Scientist: The starting design is a nanobody against a nucleoside deaminase from Actinomycetota, with residues numbered sequentially along each chain.

Target: MLDELEPPMRRALELAWEAYRAGSFPVGSVITDPRGDIVVEGRNRAGEGEAPPGRMRNSAIAHAEVDALSQLPMGEYSQHTLYTSLEPCLLCRSAMVMTHIGTVHFLAADSLCEGLDRLPEINGHASRRHPTMAGPGHGVVAEFAGTLPMAVLLLFNRDGTTAAHYAQHAPSRVAAARRILDEDLWPPRRLSLEAAIDHLSPVLSG

Starting nanobody: EVQLVESGGGLVQAGGSLRLSCVASGITSSSGSGAWYRQPPGNERDWVATIFMGMTKYADSVKGRFTVSRDNAKNTLYLQMNSLEPEDTATYYCWDMPREIWGQGTLVTVSS

The predicted pose of the binder on its target:
Amino acid sequence: MLDELEPPMRRALELAWEAYRAGSFPVGSVITDPRGDIVVEGRNRAGEGEAPPGRMRNSAIAHAEVDALSQLPMGEYSQHTLYTSLEPCLLCRSAMVMTHIGTVHFLAADSLCEGLDRLPEINGHASRRHPTMAGPGHGVVAEFAGTLPMAVLLLFNRDGTTAAHYAQHAPSRVAAARRILDEDLWPPRRLSLEAAIDHLSPVLSG
Amino acid sequence: EVQLVESGGGLVQAGGSLRLSCVASGITSSSGSGAWYRQPPGNERDWVATIFMGMTKYADSVKGRFTVSRDNAKNTLYLQMNSLEPEDTATYYCWDMPREIWGQGTLVTVSS
Repeated sequence: MLDELEPPMRRALELAWEAYRAGSFPVGSVITDPRGDIVVEGRNRAGEGEAPPGRMRNSAIAHAEVDALSQLPMGEYSQHTLYTSLEPCLLCRSAMVMTHIGTVHFLAADSLCEGLDRLPEINGHASRRHPTMAGPGHGVVAEFAGTLPMAVLLLFNRDGTTAAHYAQHAPSRVAAARRILDEDLWPPRRLSLEAAIDHLSPVLSG
Repeated sequence: EVQLVESGGGLVQAGGSLRLSCVASGITSSSGSGAWYRQPPGNERDWVATIFMGMTKYADSVKGRFTVSRDNAKNTLYLQMNSLEPEDTATYYCWDMPREIWGQGTLVTVSS
């Protein structure tokens, strides 16, 4: 299952799992150069009190995509590719416009991002600089990548507007996310990423 | 090197209260996430409570009696234990999520 992912996307999902085990929102990102080599790794650090020097942590905006993009010095990135485990939000798309990253692949769709593909239609700066977007992926691995962050959100926002949005727009994923909270995947459970996906495969595929 | 040191254990009568502390030494602010486990004499280590990005979850056996919390300024994880019962007798361990390390443990004995 993980073997079916391109290596950069597999690494992004591994970083999402690292974020989850560290107590942060489970999203991971990598950036590849034009040869396809990973040159930057990033992950969400919103739930952590420490990070490498110069990186955001303990903040709602400590997103994986920004963690990766902020490591790029001033330069030309239109031939670089960002891989991320979850569909980029408005904050992260704005960072992509600023860096002029050329292509973004995302594994799991996120219904909160509806309408963001229209940014190039309504803002001229975005029109000139927005990356080509590729995604979502499909299958059990892609569903895991989207379901794990939703499980974390249900811990935070049980009765809030985000939870209500997902109940309306992704009810089957909400149901799978509640199963994660009740299963052996709840931290500090020490499953590997592959074992966790295998354990949840019946719920995610059905 | 980061070490976790639990404190606050001791002997208490049934119905009493204790507050356990877990301090990370080695000057690393850990996240707002962590967990408490306990090991009753002669038994396996059991999960007690978790705090994850500010949200809490408890084992059914302690729900309503125990509260996990964190003071980020002091880099300290707490377990407030109220209405203690003899079945709560155990060595209590804290777990640091970012580093996946255990503390050394603090003994709680609840007498009838």

How does it sit?

Colleague: The structures and all changes in binding here are computed, not measured. The binder's CDR1 lies along the target's G47–E50 loop and reaches G23. In CDR2, F52, M53 and M55 cover a largely hydrophobic patch that includes the target's F25, L155, F156 and W186. From CDR3, W95 rests on the target's P188, while R99 forms a salt bridge with E50, and E100 with R21 and R190. This design is our first reference.

Scientist: What happens with the binder substitutions G32->K and R99->M?

Colleague: The variant is far inferior by the score. G32 made a backbone hydrogen bond with the target's G47, and R99 paired with E50. Methionine cannot keep that salt bridge, but with no reliable pose, neither substitution can be singled out.

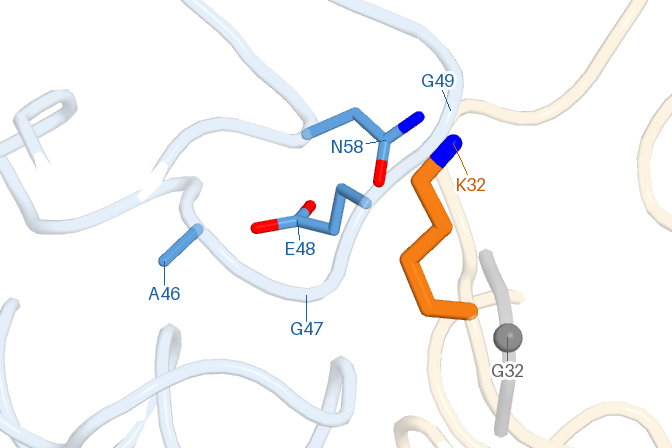
G32->K laid onto the earlier pose near the target's G47 and E48, with the old side chain gray, the new one orange and target residues blue. Only one of the repeated predictions is pictured each time, with dashes for its possible hydrogen bonds; the description keeps to bonds found in a majority of the models.

Scientist: And F52->I with K57->S, in CDR2?

Colleague: That pair is predicted to improve binding and becomes the reference. I52 keeps phenylalanine's contacts with the target's G23 and W186, giving up Y20 and V152. Position 57 trades a hydrogen bond to the L181 backbone for packing against L155, and the binder's P98 now meets the target's E48. Smaller side chains may let the loop settle better, though their contributions cannot be separated.

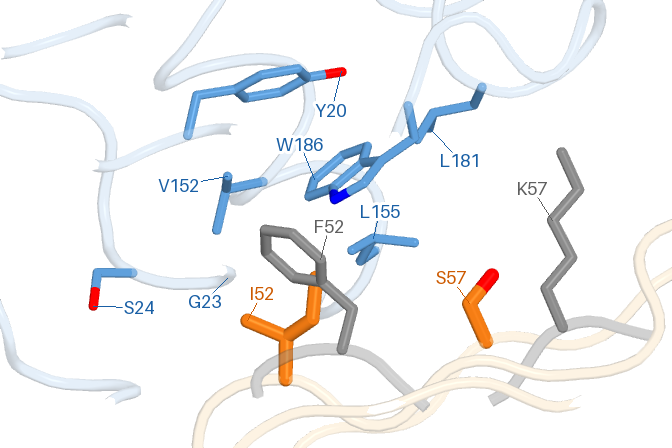
F52->I and K57->S with the target's G23, L155, L181 and W186.

Scientist: What about W95->Q?

Colleague: Expect a much weaker binder. The tryptophan lay against the target's P187 and P188, and without it no dependable pose emerges. Proline rings stack well on aromatic faces, which glutamine probably cannot imitate.

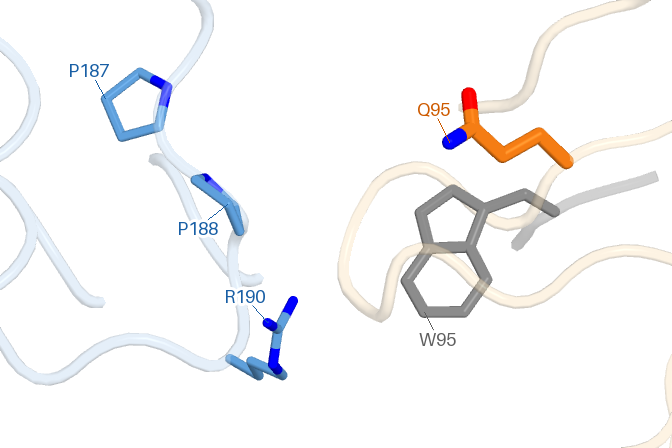
W95->Q beside the target's P187 and P188.

Scientist: M55->L together with P98->R?

Colleague: They are predicted to impair binding severely. M55 touched the target's F156 and P98 its E48, but the variant's placement is uncertain. Leucine adds branching and arginine removes a backbone constraint, and either could matter.

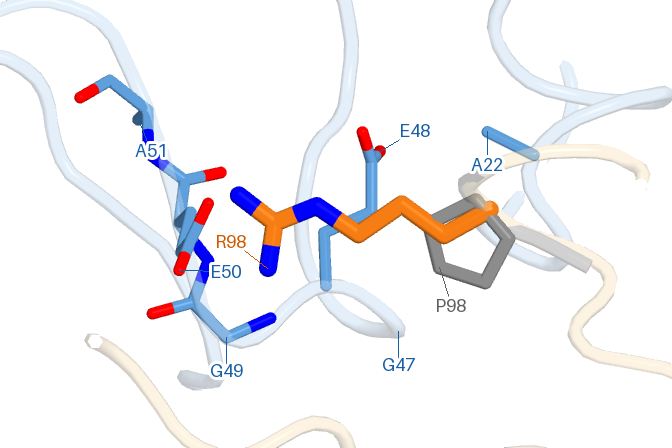
P98->R laid onto the earlier pose near the target's E48 and E50.

Scientist: How do S29->R and S30->E fare in CDR1?

Colleague: By the score, they are far inferior. S30 had no lasting contact, and E30 gains a salt bridge with the target's R57. However, R29 only grazes E50, where serine hydrogen-bonded to the G49 backbone, and the binder's S33 stops packing on G23. The new charge pair may not repay a disturbed loop.

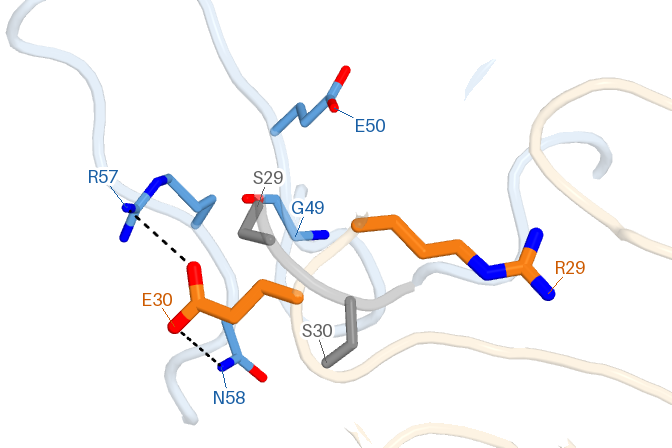
S29->R and S30->E with the target's G49, E50 and R57.

Scientist: And S31->G with G32->F?

Colleague: Predicted binding is about unchanged, so the reference stays. Both original residues only brushed the target's G47 and G49. G31 brushes G49 and N58, and F32 finds no steady partner, so little seems gained or lost.

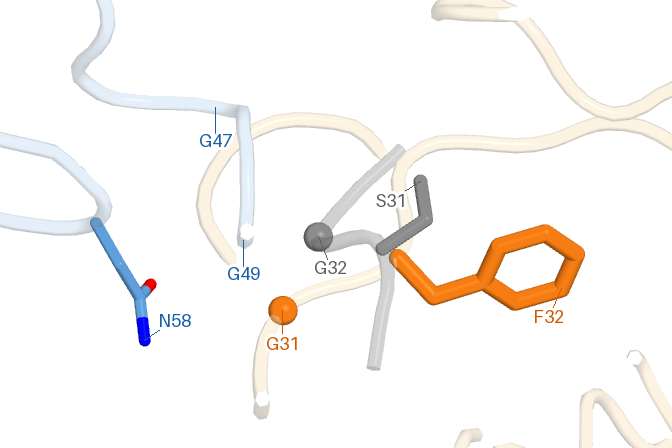
S31->G and G32->F near the target's G47, G49 and N58.

Scientist: What do S30->R and P98->E do?

Colleague: This variant is expected to be a weaker binder. R30 scarcely reaches the target's G49. E98 still packs on E48 and adds hydrogen bonds to the G49 and E50 backbone, but puts negative charge beside E48 and E50. The binder's S33 also loses its hold on G23. Repulsion is plausible, though not isolated.

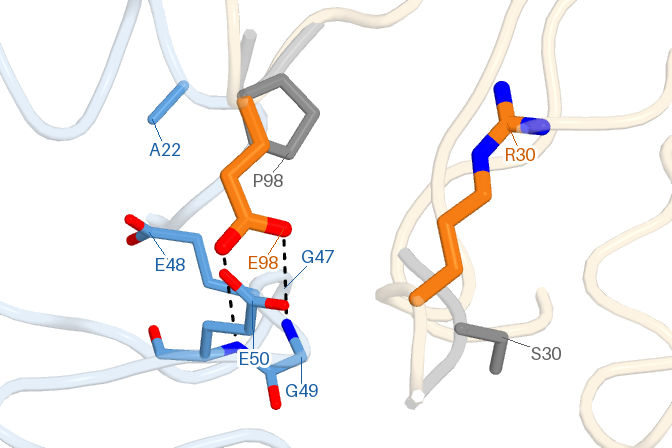
P98->E and S30->R along the target's E48, G49 and E50.

Scientist: M97->S on its own?

Colleague: It is predicted to impair binding greatly. Methionine packed against the target's G23 and W186, and the variant has no trustworthy pose. Serine is probably too short and polar to fill that space.

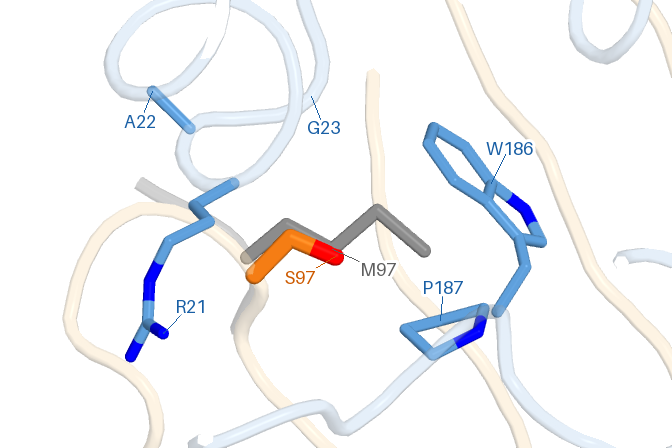
M97->S near the target's G23 and W186.

Scientist: And S30->Y with R99->P?

Colleague: The result is far inferior by the score, with no clear binding arrangement. S30 had no stable contact to lose, whereas R99 paired with the target's E50. Both variants lacking that arginine fare badly, which suggests it matters, but each carries a second substitution.

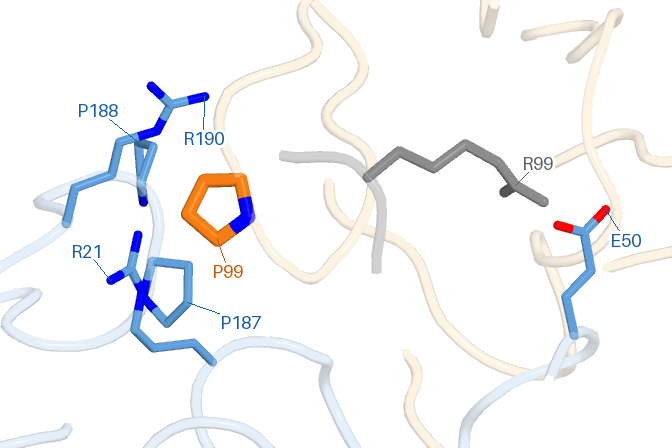
R99->P laid onto the earlier pose near the target's R21 and E50.

Scientist: What about S57->P?

Colleague: It is expected to make a stronger binder and is carried forward. Like serine, proline packs on the target's L155, while the binder's S29 loses its hydrogen bond to G49. The contacts hardly explain the gain; perhaps the nonpolar ring suits leucine better or stiffens the backbone.

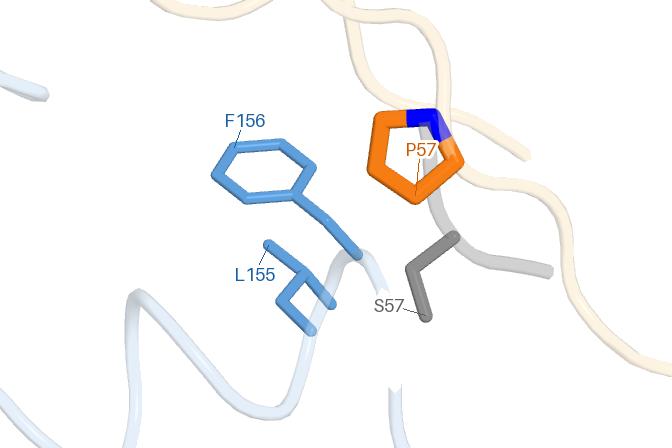
S57->P beside the target's L155 and F156.

Scientist: S33->Y combined with P57->S?

Colleague: Predicted binding is sharply impaired, and the pose is unresolved. S33 hydrogen-bonded to the backbone of the target's G23 and G47, and P57 touched L155. This variant is just the previous reference plus Y33, so tyrosine accounts for most of the damage, probably by crowding a tight polar site.

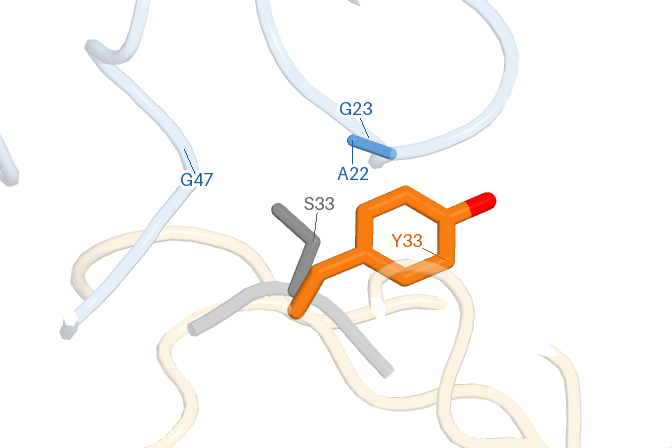
S33->Y laid onto the earlier pose near the target's G23 and G47.

Scientist: How about M53->L and E100->G?

Colleague: A much weaker binder is expected, with no convincing pose. M53 nestled among the target's S24, F25, A46 and G47, and E100 paired with R21. Leucine changes the shape and glycine removes the charge, so either or both could be responsible.

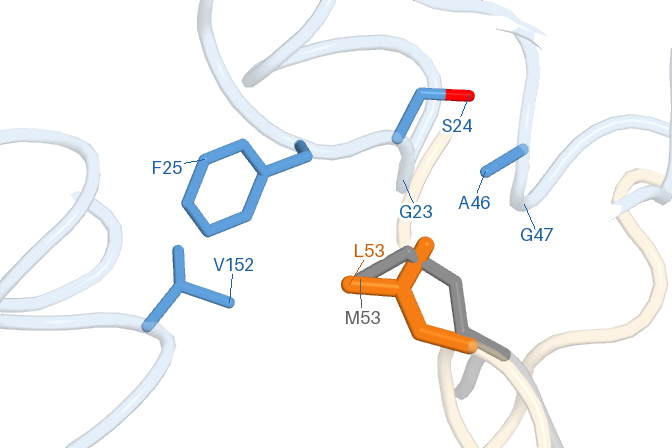
M53->L among the target's S24, F25, A46 and G47.

Scientist: And I27->R with G34->M?

Colleague: This variant is superior by the score and becomes the reference. R27, like isoleucine, only skims the target's E50, and position 34 has no steady target contact before or after, so contacts do not explain it. Attraction to the acidic loop or better packing inside the nanobody are possibilities.

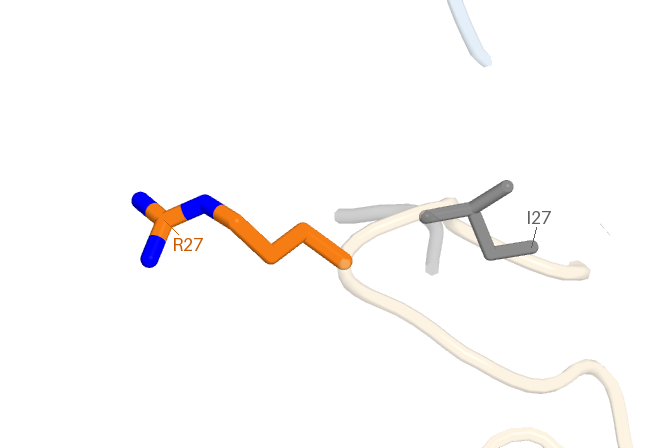
I27->R with the old binder laid onto the new pose and no target residue close enough to be drawn.

Scientist: What does G32->L do?

Colleague: It is predicted to impair binding. Where glycine brushed the target's G47–G49, leucine packs on E48, G49 and N58, and the binder's M53 gains F156. But S29 and S33 lose backbone hydrogen bonds to the target's E50 and G47, and I52 leaves F156. Leucine may shift the loop, although size alone is no explanation, since phenylalanine was tolerated alongside G31.

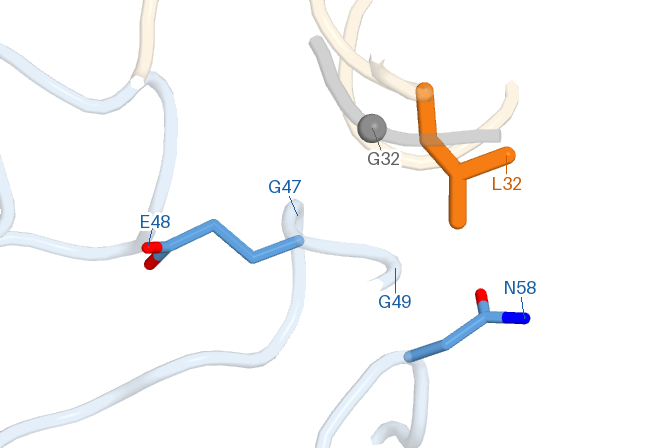
G32->L against the target's E48, G49 and N58.

Scientist: And G32->N?

Colleague: By the score it is about level, and is not kept. Asparagine replaces glycine's faint contacts with a hydrogen bond to the target's G49 backbone. The binder's S29, S31 and M53 gain contacts with G49, N58 and F156 respectively, while E100 loses a backbone hydrogen bond to R190. These changes seem to offer no net benefit.

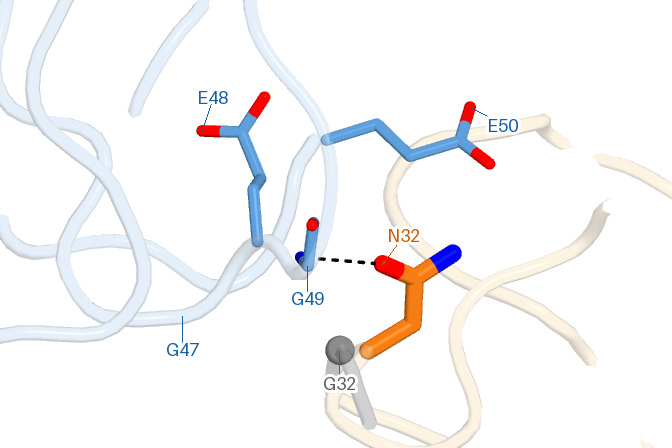
G32->N beside the target's G47, E48 and G49.

Scientist: Which design comes out best overall?

Colleague: The one carrying I27->R, G34->M, F52->I and K57->P, which is far superior to the start by the score and has a confidently predicted interface.

Final nanobody: EVQLVESGGGLVQAGGSLRLSCVASGRTSSSGSMAWYRQPPGNERDWVATIIMGMTPYADSVKGRFTVSRDNAKNTLYLQMNSLEPEDTATYYCWDMPREIWGQGTLVTVSS

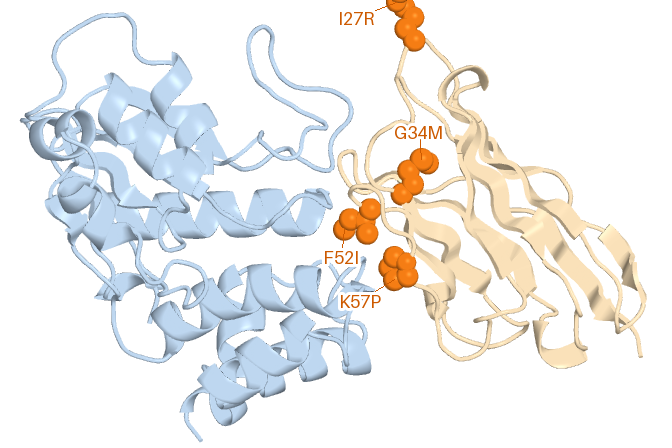
The final complex, with the target pale blue, the binder pale orange and side chains that differ from the start as orange spheres.

Scientist: So what does this target want from a binder?

Colleague: The predictions favor an aromatic W95 against the target's P187 and P188, a long nonpolar M97 against G23 and W186, and a small polar S33 bonding to the G23 and G47 backbone. Single substitutions support these three best. They also favor compact, nonpolar I52 and P57 beside the target's L155 and F156.

On evidence from paired substitutions only, they favor adopting R27 and M34 and keeping M53, M55 and P98, along with R99 and E100 opposite the target's E50 and R21. They disfavor bulk at binder position 33, smaller polar residues at 95 or 97, leucine at 32 and, tentatively, negative charge at 98. Extra CDR1 contacts bring no predicted gain when they come with the loss of existing hydrogen bonds.